The target is a bacterial GIY-YIG domain-containing protein.

Target sequence: MEYYVYIIYNEVHDKYYIGQTYSLEKRITEHNLGLSKYTSKYIGGWKMIYSEKFQTREDAMKRERFLKKQKSKNFYRKLANQFMGN

Starting antibody Fv, numbered sequentially along each chain: VH: QVQLVQSGAEVKKPGASVKVSCRASGYTFSTPSSSWVRQAPGQGLEWMGWINLIFGYTDYSQKLQGRVTMTTDTSTNTVYMELRTLQSDDTAVYYCARKIPEFRGNYFDFGFEVWGQGTTVTVSS VL: DVVMTQSPLSLPVTLGQPASISCRSSQSVLNSDGITYLNWFQQGPGQSPRRLIYKVSNRASGVPDRFSGSGSGTDFTLKISRVEAEDVGVYYCMQKLNGKGTFGGGTKVEIK

Predicted complex (target, then binder):
């Protein structure tokens, strides 16, 4: 089973959210419908700017924790630019 | 379906500038990057650069750095490419392209691209 | 700049037969994230280009499975398992390294 770590961005509020899921399509839809606790403050307008695939939940959890600990817009933008530019 | 429509053909003198527009229409879930490619008559493809439509970051080919500027107008879903100080060897068809995010099963990818129809720019004295 | 060299420049093929196009880079195109962003594009006569292959071996949406890509390091190959009439055109490899792209010179595929 494959696991995904992702970053979504809300342009209106300049907010980033980092999460993990087994289904990116289902999860971003939930975010944009206001069905997630942390992103429901900023209804709609969430765009996926980064994703990364993992074979194990353990590796995905490690990556998710690492990304959350960065707490740096510049760091997330660099990842997003590499992901979207290539 | 996303479609990219570019502005019409242009004839320019050496030293002038040209600004080509590329408007996206149709359903767009998220089109976060746009690139420009040109092709001189009888020649191959040349990558010019790209722009991040969310953050405004740009990266240009080394050859064109300093002469090219890419910008966006989010209210009209349009990307612009301006090439300055035109020379005769800038005569080409200019294409815009956008990566379209796709869910392929449970994963998300930017493999699919949509291309504009091309804009012919002729630089002659 | 990374130089991409394609061979052959012209490839006459018989319908239903395989075709193979080579692309070599002047340096490694492995990015710091461990990914090789090597693409293949097709341009039919009078048409805009279209992406066939990305990240060496992934087919873009809508691309038939007769197209396949392979390679690593500096050497890459596009294969068409059974050439069809609609496959006529010019094929370009294209790499991205550190955010900057370069195309190969192109390979013209023609039916004999």
């Amino acid at each position: 089973m494959e696991y995904y770590v992702y970053i979504i961005y809300n342009e209106v509020h300049d907010k980033y959210y980092i999460g993990q899921t087994y289904s990116l399509e289902k999860r971003i839809t939930e975010h944009n419908l206001g069905l997630s606790k942390y992103t429901s403050k900023y209804i709609g307008g969430w765009k996926m700017i980064y994703s990364e695939k993992f074979q194990t939940r353990e590796d995905a959890m490690k990556r998710e924790r690492f990304l959350k600990k960065q707490k740096s817009k510049n760091f997330y933008r660099k990842l997003a630019n590499q992901f979207m530019g290539n | 379906q996303v479609q990219l429509v570019q502005s019409g053909a242009e004839v320019k003198k050496p030293g002038a500038s040209v600004k080509v527009s590329c408007r996206a229409s149709g359903y767009t879930f998220s089109t976060p990057s746009s690139s420009w490619v040109r092709q001189a008559p009888g020649q191959g493809l040349e990558w010019m650069g790209w722009i991040n439509l969310i953050f405004g970051y740009t990266d240009y080919s080394q050859k064109l750095q300093g002469r090219v500027t890419m910008t966006t107008d989010t209210s009209t879903n349009t990307v612009y490419m301006e090439l300055r100080t035109l020379q005769s060897d800038d005569t080409a068809v200019y294409y815009c392209a956008r990566k379209i995010p796709e869910f392929r099963g449970n994963y998300f990818d930017f493999g699919f691209e949509v291309w504009g129809q091309g804009t012919t720019v002729t630089v002659s004295s | 700049d990374v130089v991409m060299t394609q061979s052959p420049l012209s490839l006459p093929v018989t319908l239903g037969q395989p075709a193979s196009i080579s692309c070599r880079s002047s340096q490694s195109v492995l990015n710091s994230d461990g990914i090789t962003y090597l693409n293949w594009f097709q341009q039919g006569p009078g048409q805009s280009p279209r992406r066939l292959i990305y990240k060496v071996s992934n087919r873009a949406s809508g691309v038939p499975d007769r197209f396949s890509g392979s390679g690593s390091g500096t050497d890459f190959t596009l294969k068409i398992s059974r050439v069809e009439a609609e496959d006529v055109g010019v094929y370009y490899c294209m790499q991205k390294l550190n955010g900057k792209g370069t195309f190969g010179g192109g390979t013209k595929v023609e039916i004999k």

None of these binders has been made or tested, so all structures and binding effects are computed predictions.

The first design carries heavy-chain N106M in CDR-H3, where the asparagine rests against target S23 and shares a backbone hydrogen bond with target L24. This form is predicted to perform worse than the starting antibody, which remains the working design. Methionine only grazes target Y22, the backbone bond disappears, and heavy-chain F103 loses target L24, suggesting that the loop is unseated.

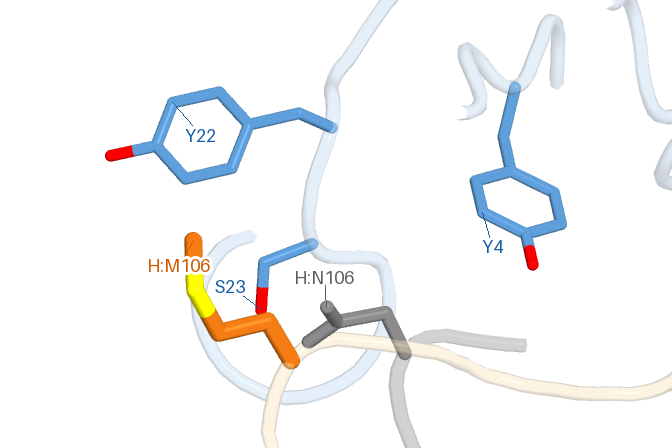
Heavy-chain N106M is shown with target Y4, Y22 and S23, the old side chain in gray, the new in orange and the target in blue. These views use one predicted model apiece and draw its polar contacts as dashes; the discussion ignores those that don't recur across predictions.

Heavy-chain S33K replaces a CDR-H1 serine that hydrogen-bonds to the backbone of target M84. Should it be adopted, the target is expected to be held more weakly. Lysine loses that bond and merely brushes target N81, M84 and G85, while heavy-chain W50 parts from target G85. The long, charged side chain probably fits poorly here.

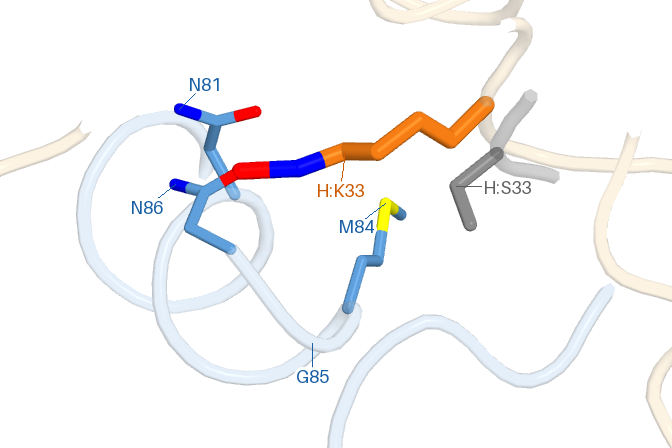
Heavy-chain S33K is shown with target N81, M84, G85 and N86.

The next design pairs heavy-chain N52Y and F55M in CDR-H2. The asparagine hydrogen-bonds to target N81, and the phenylalanine lies against target Y9, Y16, I49, R77 and M84. With both swaps, the antibody is predicted to rank far below the working design. The complex cannot be modelled reliably, so contacts cannot explain the loss or assign it to either swap.

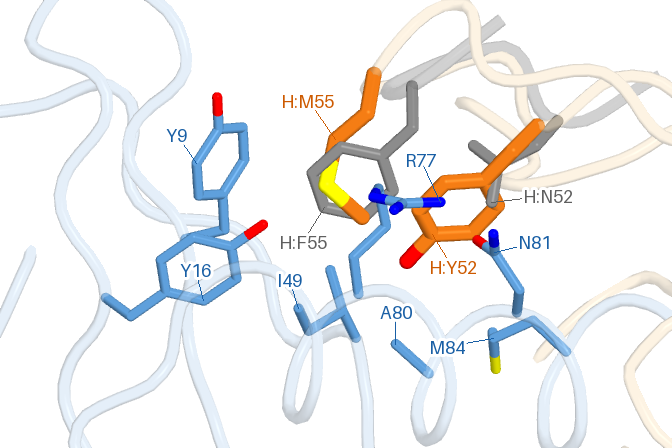
Heavy-chain N52Y and F55M are shown with target residues including Y9, Y16, I49 and N81.

Heavy-chain S33V returns to the serine bonded to the target M84 backbone. Assuming the antibody acquires it, the modelled complex is about as stable as before, and serine stays. Valine trades the hydrogen bond for packing against target M84, and heavy-chain N106 gains a bond to target S23. Given the lysine result, compact size appears more important than the serine's bond.

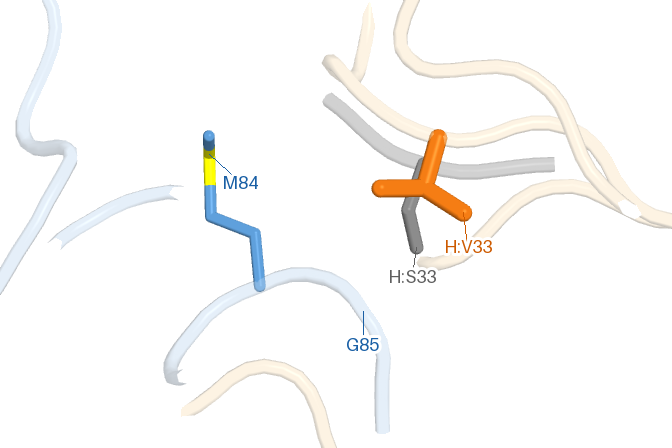
Heavy-chain S33V is shown with target M84 and G85.

Heavy-chain Y107S removes a CDR-H3 ring that contacts target Y4. The variant yields a predicted affinity gain and becomes the working design. Serine still touches target Y4, so the ring seems dispensable, although the contacts do not explain the gain.

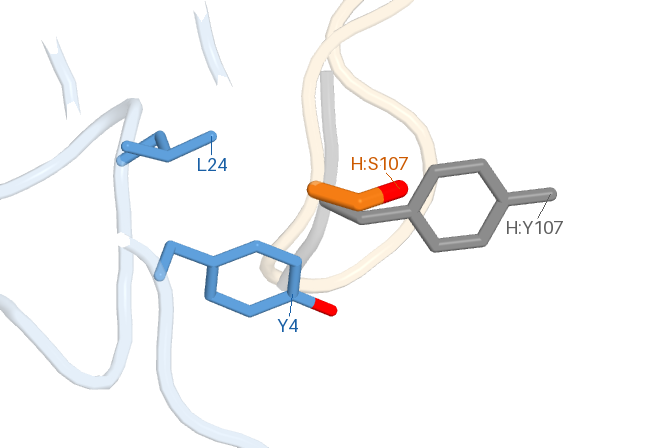
Heavy-chain Y107S is shown with target Y4 and L24.

Heavy-chain S30D puts an acid in CDR-H1, where serine meets target K47. This form is computed to perform on a par with the working design and is not kept. Aspartate contacts the same lysine without forming a salt bridge, which may be why its charge adds little.

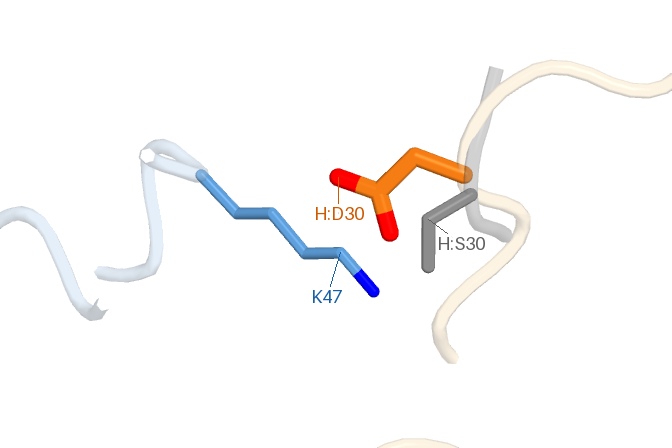
Heavy-chain S30D is shown with target K47.

Heavy-chain S30K places the opposite charge at this site beside target K47. Should it be adopted, the target is expected to be held about equally tightly, so serine again stays. Lysine forms a salt bridge with target E11, and heavy-chain Y57 reaches target R77. The cost of stripping water from the charges may offset their attraction.

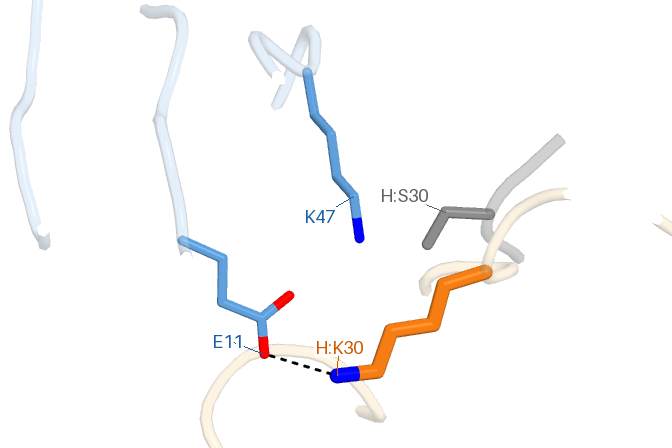
Heavy-chain S30K is shown with target E11 and K47.

Heavy-chain P32L and K99L come together. The CDR-H1 proline touches target M84, and the CDR-H3 lysine hydrogen-bonds to the backbone of target N86. With these swaps, the antibody ranks below the working design in predicted binding. Heavy-chain L32 retains target M84, whereas L99 loses the bond and only skims that methionine. Heavy-chain N106 gains a bond to target S23. Losing the hold on the target's chain end is a plausible cause, but neither swap is isolated.

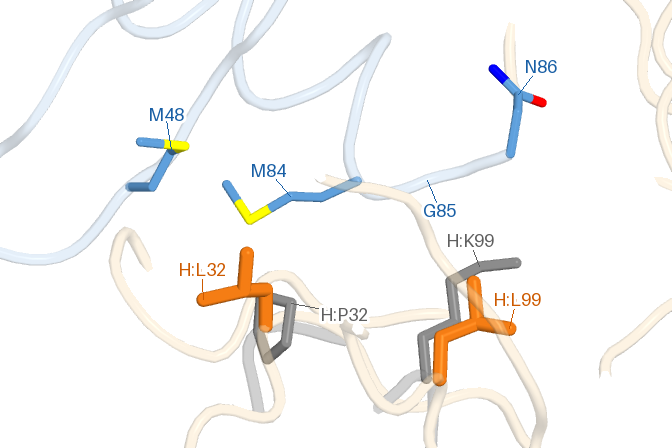
Heavy-chain P32L and K99L are shown with target M48, M84, G85 and N86.

Heavy-chain F103I replaces a CDR-H3 ring lying across target L24, E25 and I28. Assuming the antibody acquires it, the complex is predicted to be less stable. Isoleucine keeps only target E25, probably because its shorter, branched side chain cannot span this helical surface.

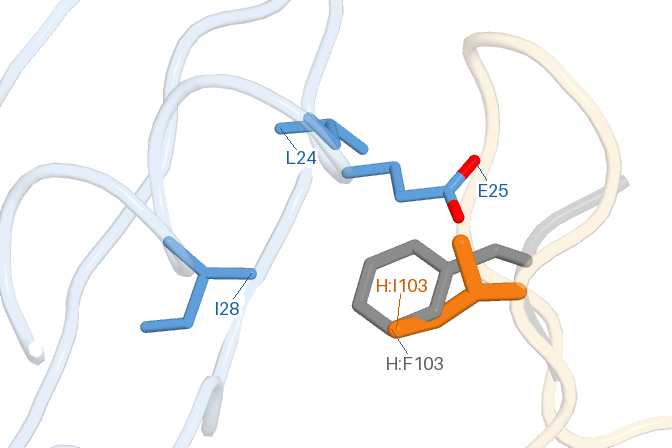
Heavy-chain F103I is shown with target L24, E25 and I28.

Light-chain D33N neutralizes a CDR-L1 aspartate that hydrogen-bonds to target Q82. The variant gives roughly equal predicted affinity and is set aside. Asparagine touches target Q82 without the bond, while heavy-chain K99 gains one to the target G85 backbone. The aspartate's charge seems to matter little.

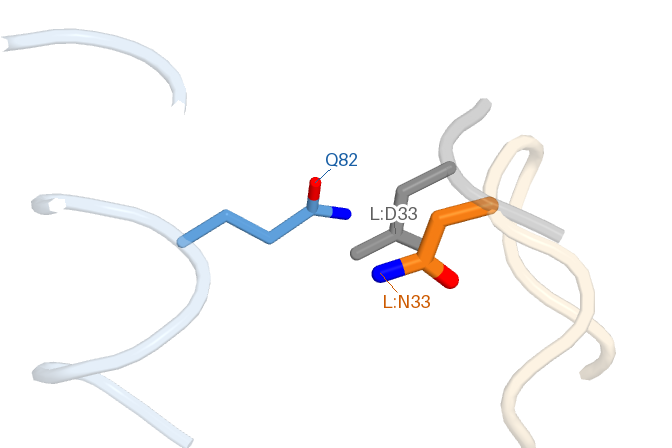
Light-chain D33N is shown with target Q82.

Heavy-chain W50H and F55Y alter CDR-H2 together. The tryptophan covers target N81, M84 and G85, and the phenylalanine meets target Y9, Y16, I49, R77 and M84. This form is predicted to perform far worse than the working design. Histidine makes only glancing contact with target G85. Tyrosine keeps target Y16, R77 and M84 and adds A80, but loses Y9 and I49. The smaller histidine ring, the tyrosine hydroxyl in a largely nonpolar site, or both could be responsible.

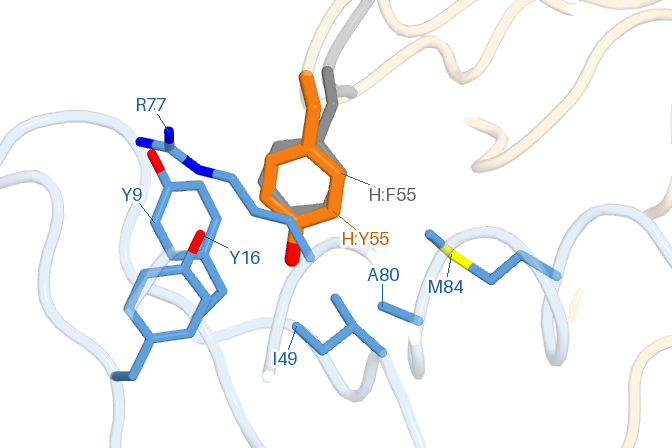
Heavy-chain F55Y is shown with target Y9, Y16, I49, R77, A80 and M84.

The next design combines the reversion heavy-chain S107Y with light-chain D33N. The serine touches target Y4, and the aspartate bonds to target Q82. Should both be adopted, the target is expected to be held about as tightly, and the working design stands. Tyrosine contacts target Y4 and K53, asparagine makes no lasting contact, and heavy-chain F103 loses target I28. The contacts do not explain why undoing a favorable swap is neutral here, and serine's advantage may depend on context.

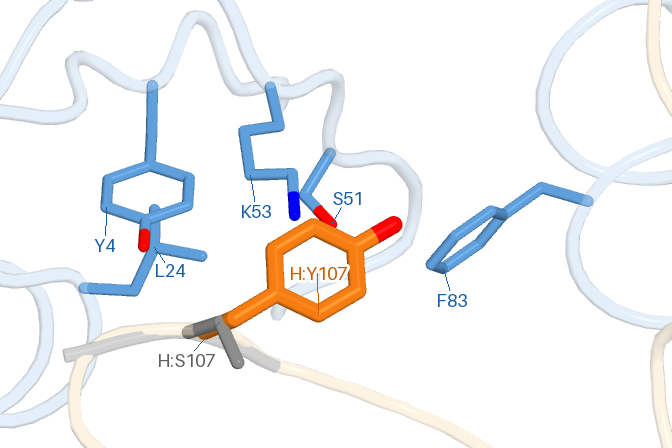
Heavy-chain S107Y is shown with target Y4, L24, S51, K53 and F83.

Heavy-chain P32Y and F103Y replace the proline against target M84 and the phenylalanine across target L24, E25 and I28. With this pair, the antibody is predicted to rank above the working design, and both swaps are carried forward. Heavy-chain Y32 keeps target M84, adds M48 and I49, and hydrogen-bonds to the M48 backbone. Heavy-chain Y103 preserves the earlier ring's contacts, and heavy-chain N106 gains a bond to target S23. The added contacts suggest a role for P32Y, but neither swap is tried alone.

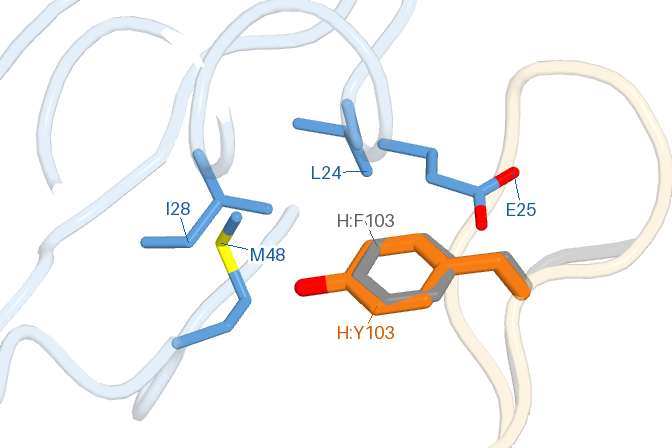
Heavy-chain F103Y is shown with target L24, E25, I28 and M48.

Heavy-chain Y103K exchanges the new ring over target L24, E25 and I28 for a flexible cation. Assuming the antibody acquires it, the modelled complex is less stable. Lysine forms a salt bridge with target E25 but gives up L24 and I28. Other contacts rearrange, with heavy-chain F108 losing target F83 and heavy-chain F110 losing target M84. As with isoleucine, the likely cost is lost aromatic coverage of the helix.

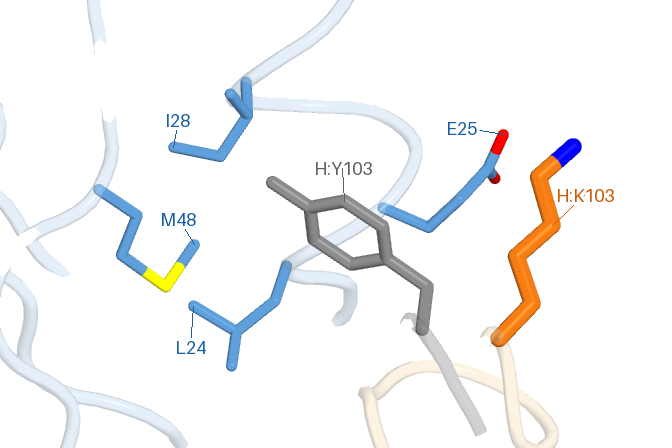
Heavy-chain Y103K is shown with target L24, E25, I28 and M48.

Light-chain D33N is tried on the updated working design, where the aspartate has no persistent target contact. The variant again leaves predicted affinity about level and is not kept. Asparagine touches target Q82 and heavy-chain Y57 meets target R77, while heavy-chain N106 loses its bond to target S23. This light-chain position appears peripheral.

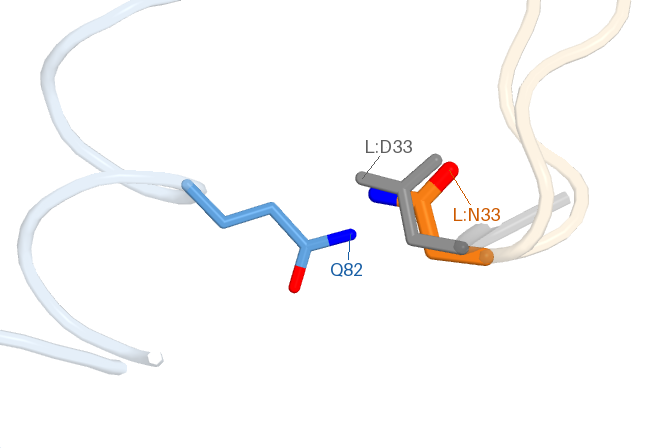
Light-chain D33N is shown beside target Q82.

Heavy-chain T31D changes a CDR-H1 threonine that only grazes target K47. This form is computed to perform much like the working design, which is retained. Aspartate is similarly marginal to the lysine, probably too loosely placed for a useful charge pair, and the bond from heavy-chain N106 to target S23 lapses.

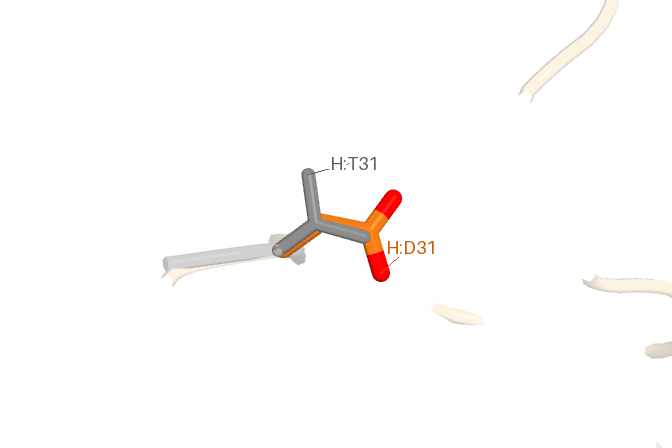
Heavy-chain T31D is shown with no target residue near enough to draw.

Heavy-chain N106E replaces an asparagine that now contacts target Y4, Y22 and S23, hydrogen-bonds to S23, and pairs backbone to backbone with target L24. Should it be adopted, the target is expected to be held about equally tightly, so asparagine stays. Glutamate loses target Y4 and Y22 but preserves the bonds. Keeping the backbone pairing may be what separates it from methionine.

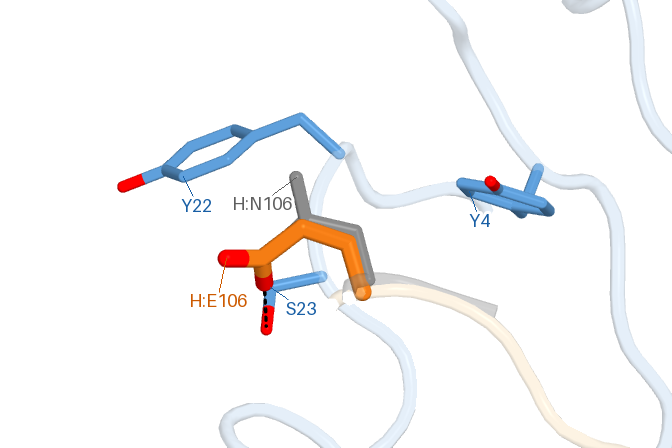
Heavy-chain N106E is shown with target Y4, Y22 and S23.

Heavy-chain G105R and N106G change that same asparagine and the adjacent CDR-H3 glycine, which has no regular target contact. With both, the antibody ranks alongside the working design in predicted binding, and neither is kept. Arginine just brushes target Y4, and the new glycine retains only the backbone bond to target L24. Backbone placement again seems to outweigh the side chain, although compensation by arginine cannot be excluded.

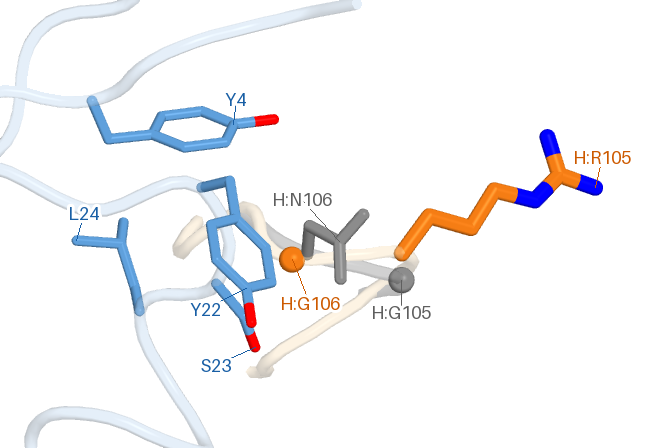
Heavy-chain G105R and N106G are shown with target Y4, Y22, S23 and L24.

The best design overall carries heavy-chain P32Y, F103Y and Y107S, and its predicted binding is far better than that of the starting antibody. Its interface is modelled with confidence.

Final sequence: VH: QVQLVQSGAEVKKPGASVKVSCRASGYTFSTYSSSWVRQAPGQGLEWMGWINLIFGYTDYSQKLQGRVTMTTDTSTNTVYMELRTLQSDDTAVYYCARKIPEYRGNSFDFGFEVWGQGTTVTVSS VL: DVVMTQSPLSLPVTLGQPASISCRSSQSVLNSDGITYLNWFQQGPGQSPRRLIYKVSNRASGVPDRFSGSGSGTDFTLKISRVEAEDVGVYYCMQKLNGKGTFGGGTKVEIK

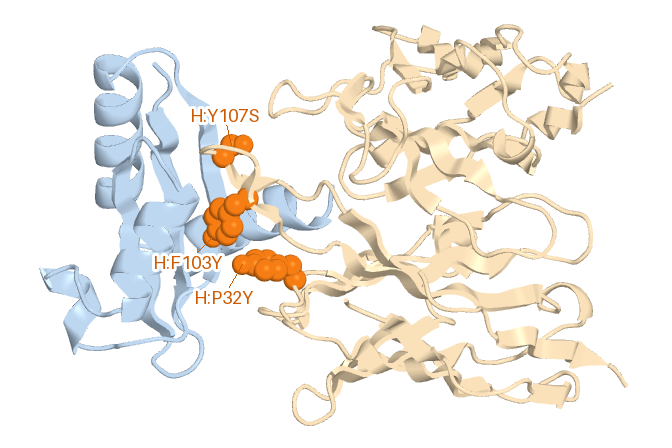
The final complex is shown with the target in pale blue, the antibody in pale orange, and heavy-chain P32Y, F103Y and Y107S as orange spheres.

Against this target, the predictions favor aromatic coverage of nonpolar surfaces, supported by hydrogen bonds to the target backbone. Heavy-chain 103 calls for phenylalanine or tyrosine across target L24, E25 and I28. Tyrosine at heavy-chain 32, favored together with F103Y, links target M48 and I49 with M84. Heavy-chain W50, N52 and F55 around target N81 and the neighboring strands, and heavy-chain K99 at target N86, are best retained, though the evidence comes from paired swaps. Heavy-chain I54, Y57, F108 and F110 and light-chain Y37 and K96 also line the interface but are never varied.

The models also favor compact serine or valine at heavy-chain 33 and, less certainly, serine at 107. Heavy-chain 106 tolerates residues that preserve its backbone bond to target L24. The swaps to avoid are heavy-chain S33K and N106M, isoleucine or lysine at 103, and the pairs N52Y/F55M, W50H/F55Y and P32L/K99L. Charge changes at heavy-chain 30 and 31 or light-chain 33 offer no predicted gain, even where a salt bridge forms.